# An antibody Fv against a RelE/ParE family toxin

## The starting interface

The target is a type II toxin-antitoxin system toxin of the RelE/ParE family, from a Gammaproteobacteria bacterium.

Target sequence: MSVEWEPSATAELVEHVVDYAERYDPVVAYRIYDDVRERAEILDDQPRLGRPGRVRGTREFVVTGTPFILVYQVESSTVRMLRVLHGHQQWPSD

Starting Fv: VH: QVQLVESGGGVVQPGRSLRLSCAASGFTFSYYEMHWVRQTPDRGLEWVAIIWGGGGDKFYADSVKGRFTISRDNYKNTLYLQMNSLRAEDTAVYFCAREEPDYGFNFLIGYWGQGTLVTVSS VL: DIQMTQSPSTLSASVGDRVTITCRASQSILKYLAWYQQKPGKAPKLLIYKAKNLHTGVPSRFSGSGSGTEFTLTISGLQPDDFVTYYCLQDIVLYTFGQGTKVEIK

Folding the sequences together gives this model.
Amino acid sequence: MSVEWEPSATAELVEHVVDYAERYDPVVAYRIYDDVRERAEILDDQPRLGRPGRVRGTREFVVTGTPFILVYQVESSTVRMLRVLHGHQQWPSD
Amino acid sequence: QVQLVESGGGVVQPGRSLRLSCAASGFTFSYYEMHWVRQTPDRGLEWVAIIWGGGGDKFYADSVKGRFTISRDNYKNTLYLQMNSLRAEDTAVYFCAREEPDYGFNFLIGYWGQGTLVTVSS
Amino acid sequence: DIQMTQSPSTLSASVGDRVTITCRASQSILKYLAWYQQKPGKAPKLLIYKAKNLHTGVPSRFSGSGSGTEFTLTISGLQPDDFVTYYCLQDIVLYTFGQGTKVEIK
């Protein structure tokens, strides 16, 4: 399978990383961005590692070492990243 | 230098509660993810929980989810673990730990305190 | 959940020996495996991260290898301080430690 990121998911990841960079260290923030995307590649081979999501038809994968949760869906040949949430972010109601 | 000092351990009966504290010094506490990890002689090390630097985002091992709450006070530079509905299986030395400080991208449990013993028994 | 199994549970060896400790994951964890050393009465100390990278200050006699489900820690030329306990840790799906391997002097 391939892992593909919706523009909205990429934008949310960037937003979270920018918030981190503003408070801490920009170099660390860029490395977090790359590492989150690299870690998500495990879903290529193991798309069911995430738990059933809050929204029917989605799954949620906790990115270890971060407060980030990847919301994705499994298609026939693609794992599609839909959202990047914080662990306490209310969704879908926000 | 970096110090992490756990306290609040003790002997408690099953079903009771206990609150652990970890006093942090020697670094900017709010910048770092913090962990609790526990250890027993027969089961070894078990990761328990993580909290993000801002204090809102938290994740737990399945074995403690719903019973334990990790929290932090960034003004007091203190990490907490509220342990409710304690079971005999929760008997362990509890360590607080900081994410590896070098580059952040390692997502590793790097600096550890010396631990505090919690014994849950009748 | 990902289960981590170390082997052997206990290993007897002599100073100067080359030893290998194995860690197996119940499913692929890619390269996201760390090795820790723990001396009695002390907190664990990071040795290796991302399967093969030595943490700062770790002696070169320690090396790691593997990917997917099978990983090894190798100690070439055991020293007296190396007769302690070693843990692997997967860090791709939260955190799971192996049960530990105690290295004892023969």

All structures and binding effects here come from computation, not measurement. Numbering is sequential along each chain. Binder residues are marked heavy or light, and unmarked residues belong to the target.

The light chain lies along a target helix: light K50 and light K31 form salt bridges with D35 and E38, while light L30 and light I92 rest on I42. CDR-L3 reaches across to L49, F61 and the T64 backbone. CDR-H2 meets T66, P67, G87 and H88, and CDR-H3 touches R31, I32, G65 and T66.

Each mutant is built on and compared with the template, the best design so far.

## CDR-H3 and the light-chain loops

If heavy F105D and light L30M are applied, binding is predicted to go down. The original side chains lie against R31 and I42, but the mutant has no reliable pose to compare. An aspartate near the acidic D35 may be unwelcome.

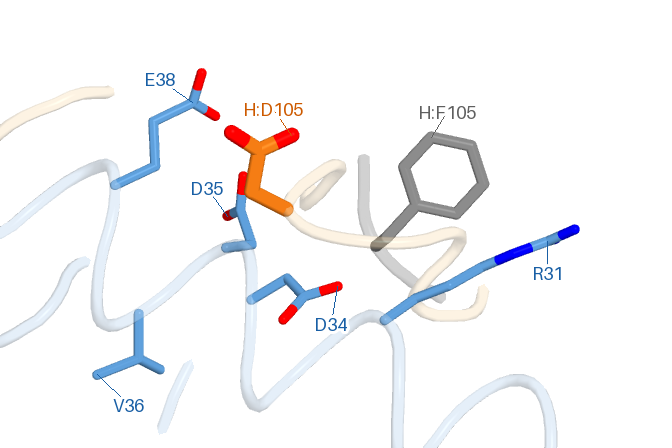
Heavy F105D near R31 and D35, overlaid on the template's pose, with the old side chain gray, the new one orange and target residues blue. Only one of the repeated predictions is pictured each time, with dashes for its possible hydrogen bonds; a bond that most other predictions lack is treated as absent in the text.

After heavy I50T and light Y32E, the modelled Fv holds the target more loosely than the template does. Heavy I50 has no stable contact, whereas light Y32 hydrogen-bonds to E38 and leans on R39. The mutant's placement is uncertain, but glutamate could repel E38.

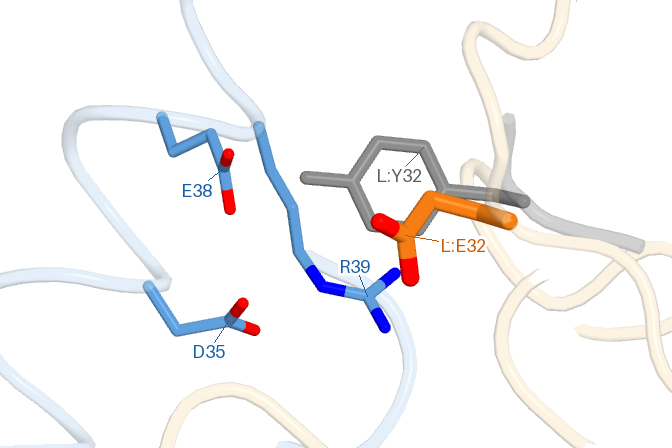
Light Y32E near D35, E38 and R39, overlaid on the template's pose.

With light Y32V and light V93I, the predicted interaction is undermined. Again the pose is unresolved. Valine cannot supply the tyrosine's hydrogen bond, and the extra bulk against L49 and F61 cannot be judged separately.

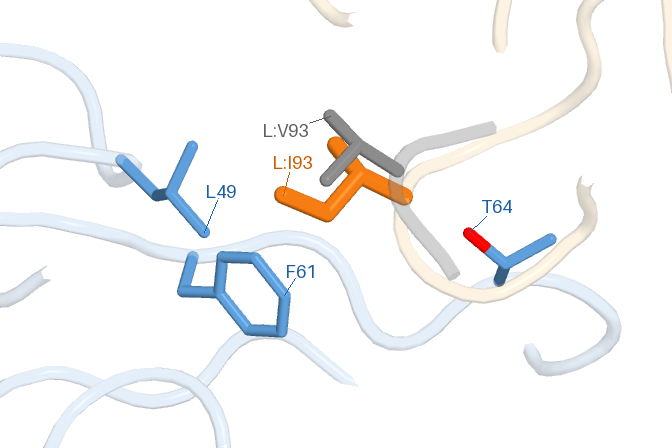
Light V93I near L49, F61 and T64, overlaid on the template's pose.

## CDR-H2 and CDR-L3

If heavy W52Y and light V93N are introduced, predicted binding rises sharply. Where tryptophan covers T66 and P67, tyrosine meets P67, I69, G87 and H88, and the heavy G53 backbone gains a hydrogen bond to H88. Asparagine keeps valine's contacts with L49 and F61 and adds hydrogen bonds to the backbone of L49 and V62. Either could explain the gain, and this mutant becomes the template.

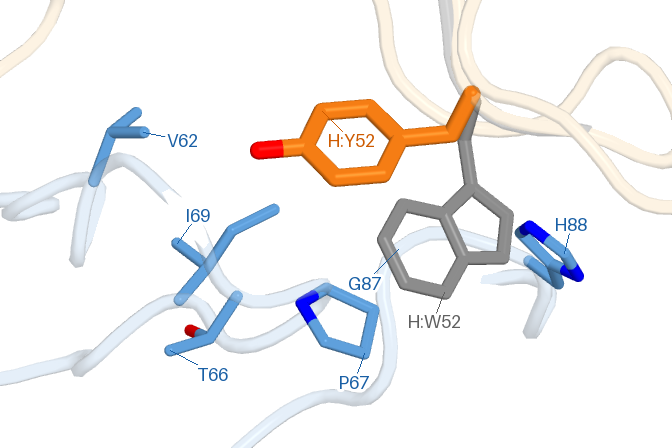
Heavy W52Y among T66, P67, I69, G87 and H88, with the old binder overlaid on the new pose.

After heavy D57T and light D91E, the Fv is expected to hold on more tightly. Threonine trades the aspartate's salt bridge with R54 for a hydrogen bond and close packing, and also bonds to the G87 backbone. Light E91 keeps the same contacts with R39 and T64. The visible change is at heavy 57, though neither mutation is tested alone. Both carry forward.

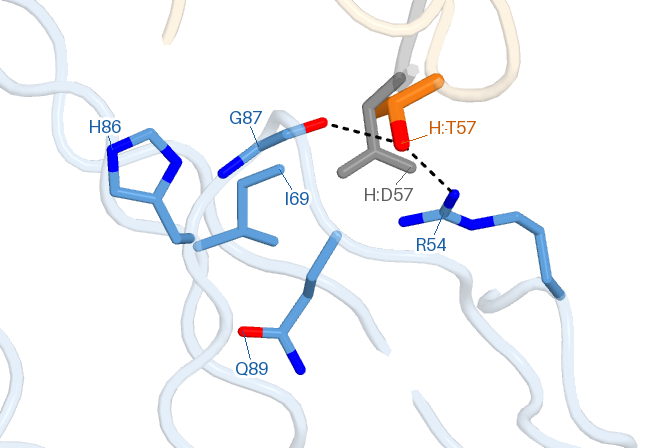
Heavy D57T beside R54, I69 and G87.

Due to light N93H, the modelled interaction is reinforced. Histidine gives up the hydrogen bond to the L49 backbone, keeps the one to V62, and nestles against L49, F61 and V62. A polar ring seems to fill this largely hydrophobic site better than a small amide. It joins the template.

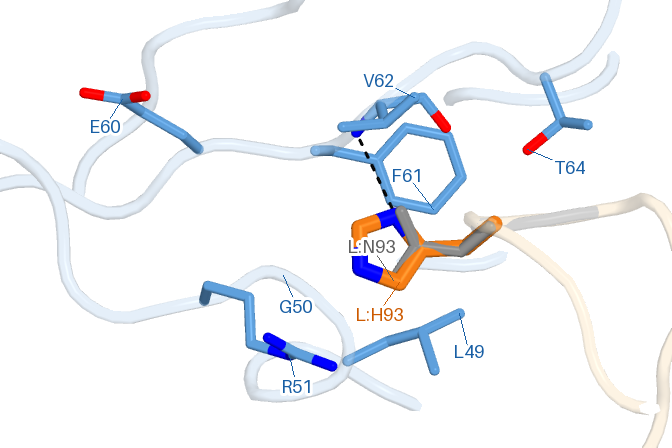
Light N93H against L49, F61 and V62.

## CDR-H3 and light position 93

If heavy F105G and heavy N106Y are applied, computed binding goes down. In this template the phenylalanine lies on I32, D35 and T66, and the asparagine pairs backbone to backbone with G65. Glycine offers only a backbone bond to Y20. Tyrosine takes over I32 and T66 and bonds to D35, while the G65 pairing passes to heavy F107, but this apparently falls short of full compensation.

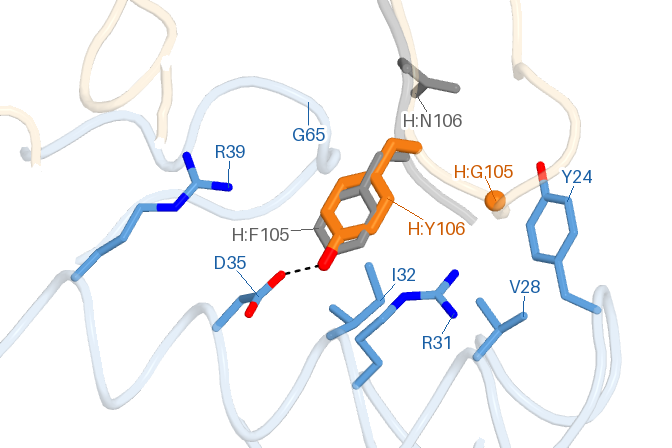
Heavy F105G and heavy N106Y near I32, D35 and G65.

After heavy N106Y and light H93N, the predicted grip is far looser. With heavy F105 still present, the tyrosine only grazes G65, and the backbone pairing again shifts to heavy F107. Light 93 reverts to the less favored asparagine and loses its packing on V62, so both mutations probably contribute.

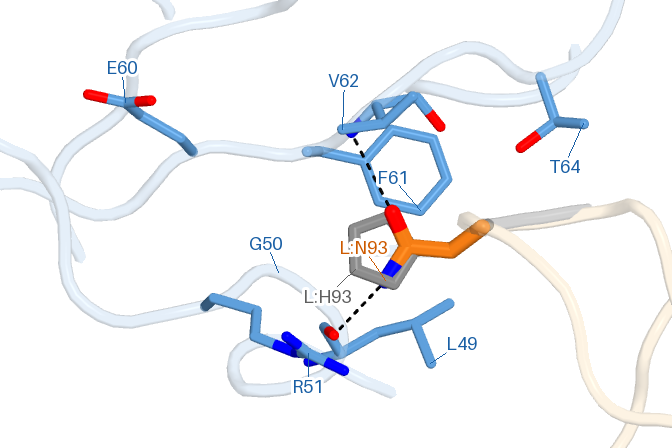
Light H93N beside L49, F61 and V62.

With heavy F105G and light H93Q, the computed interaction is severely undermined. Glutamine reproduces the histidine's contacts, but glycine scarcely reaches the helix and heavy N106 lets go of G65. The contacts point toward the glycine, without clearing the glutamine.

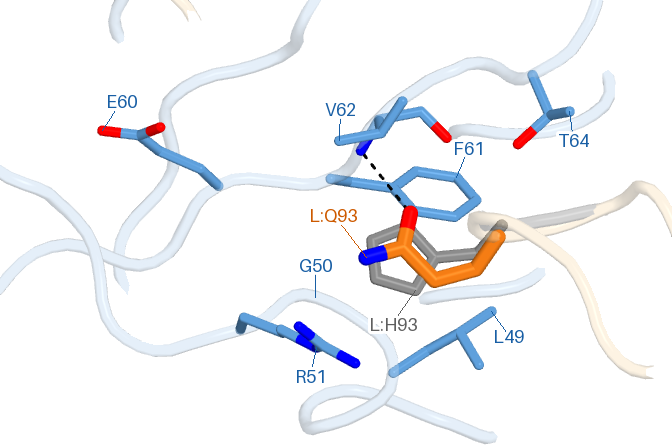
Light H93Q beside L49, F61 and V62.

## Around H88, G65 and the CDR-L3 site

If heavy Y31S and heavy G56N are introduced, binding is expected to stay about flat. Heavy 31 only brushes H88 either way. Asparagine adds hydrogen bonds to R54 and the W91 backbone, perhaps too exposed to water to matter much. The template stays.

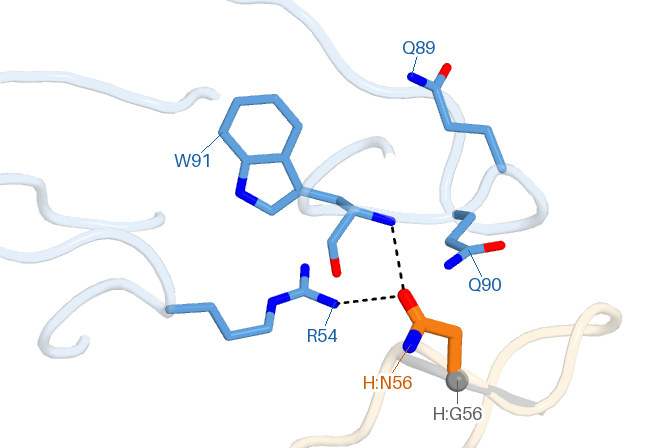
Heavy G56N near R54 and W91.

After heavy N106T and light Y95Q, the modelled Fv holds on far more loosely. Threonine loses the backbone pairing with G65, and glutamine hardly reaches T64, where the tyrosine ring sits. Both losses fall on the same target loop and may compound each other.

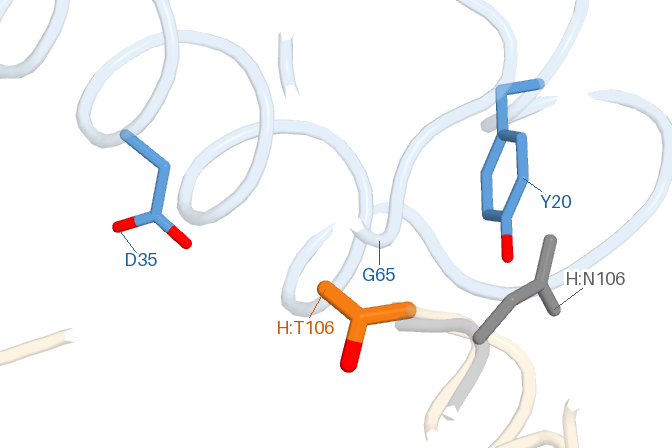
Heavy N106T near Y20, D35 and G65.

With heavy G54T and light L94F, the predicted interaction is badly weakened. Phenylalanine keeps leucine's contacts with R51, V62 and T64. Threonine presses on H88, which glycine barely meets, while heavy Y52 loses I69 and heavy T57 loses R54. The added bulk may displace CDR-H2, though phenylalanine could share the blame.

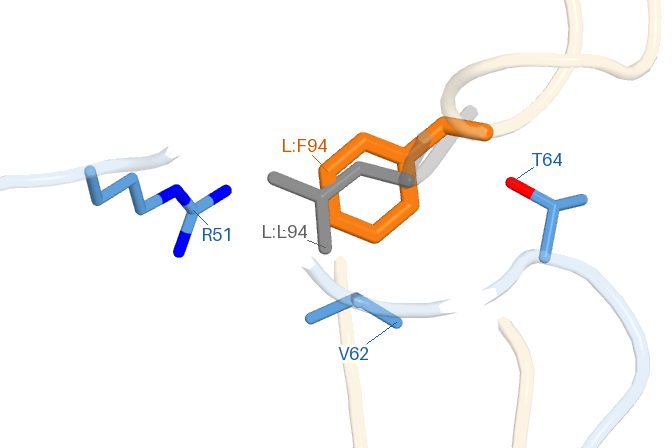
Light L94F beside R51, V62 and T64.

If heavy F105G is applied alone, predicted binding drops steeply. The packing on I32, D35 and T66 disappears, as does the pairing of heavy N106 with G65. Heavy F107 picks up nearby contacts, apparently not enough. The ring seems both to cover the target and to position its own loop, which may be why the replacement ring from heavy N106Y softens the loss in the earlier mutant.

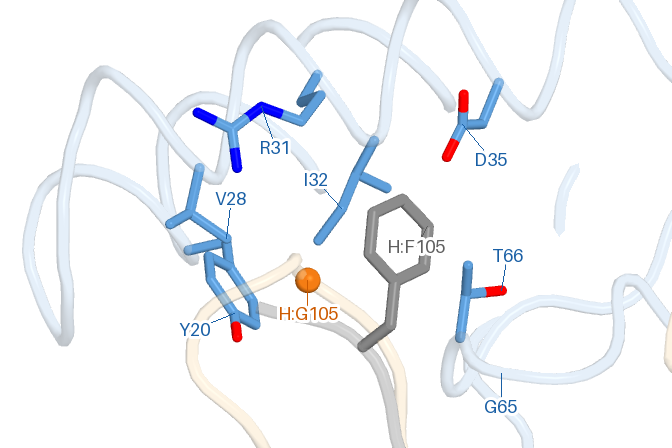
Heavy F105G near I32, D35, G65 and T66.

After heavy G53H, the Fv is expected to hold on far more loosely. Histidine lies against H88, but the glycine's backbone hydrogen bond is lost, along with the contacts that heavy E33 and heavy Y52 make there. This position likely has little room for a bulky side chain.

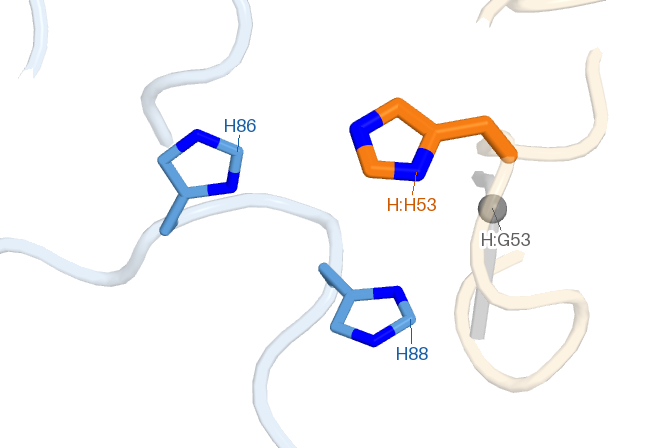
Heavy G53H beside H86 and H88.

With light I92L, the computed interaction is essentially undisturbed. Leucine keeps the contacts with R39 and I42 and extends to L49 and F61, with no clear benefit. The template keeps isoleucine.

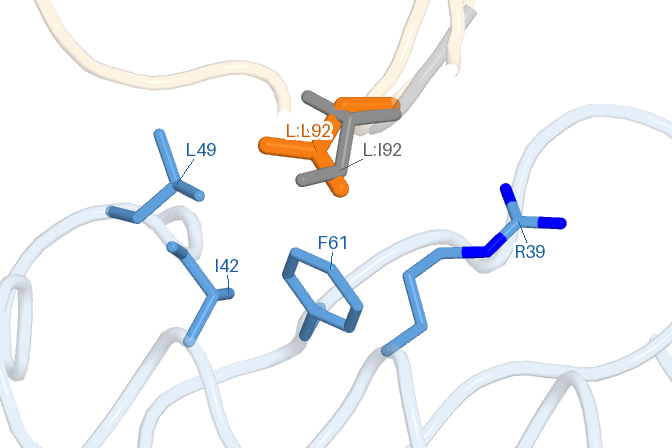
Light I92L among R39, I42, L49 and F61.

## The resulting design

The best design carries heavy W52Y, heavy D57T, light D91E and light V93H. It is predicted to bind far better than the starting Fv, with a confidently modelled interface.

Final Fv: VH: QVQLVESGGGVVQPGRSLRLSCAASGFTFSYYEMHWVRQTPDRGLEWVAIIYGGGGTKFYADSVKGRFTISRDNYKNTLYLQMNSLRAEDTAVYFCAREEPDYGFNFLIGYWGQGTLVTVSS VL: DIQMTQSPSTLSASVGDRVTITCRASQSILKYLAWYQQKPGKAPKLLIYKAKNLHTGVPSRFSGSGSGTEFTLTISGLQPDDFVTYYCLQEIHLYTFGQGTKVEIK

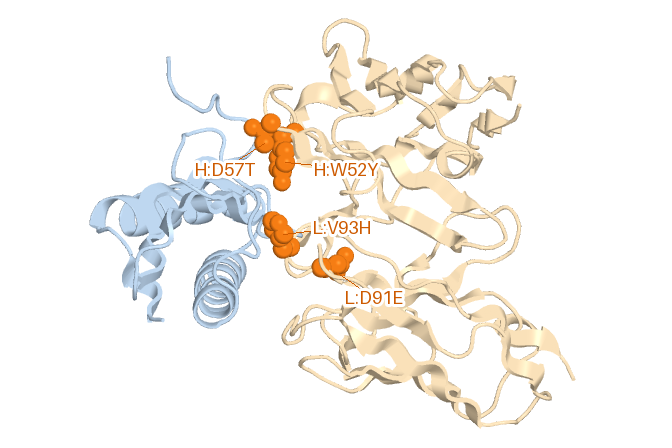
The final complex, with the target pale blue, the binder pale orange and side chains that differ from the start as orange spheres.

## What the target wants

The predictions favor a polar ring at light 93, where histidine covers L49, F61 and V62 while bonding to backbone. They also favor aromatic bulk at heavy 105 over I32 and T66, with heavy N106 paired to G65. Near H88, they support glycine at heavy 53 and, from paired mutations, tyrosine at heavy 52 and threonine at heavy 57.

Along the helix, the best model keeps light K31 and light K50 opposite E38 and D35, with light Y32 against D35 and R39. Light 92 accepts either isoleucine or leucine.

The models argue against stripping the ring from heavy 105 or crowding heavy 53. More tentatively, they disfavor bulk at heavy 54, acids facing the helix's acidic patch, and replacing light Y32 or light Y95 with non-aromatic residues.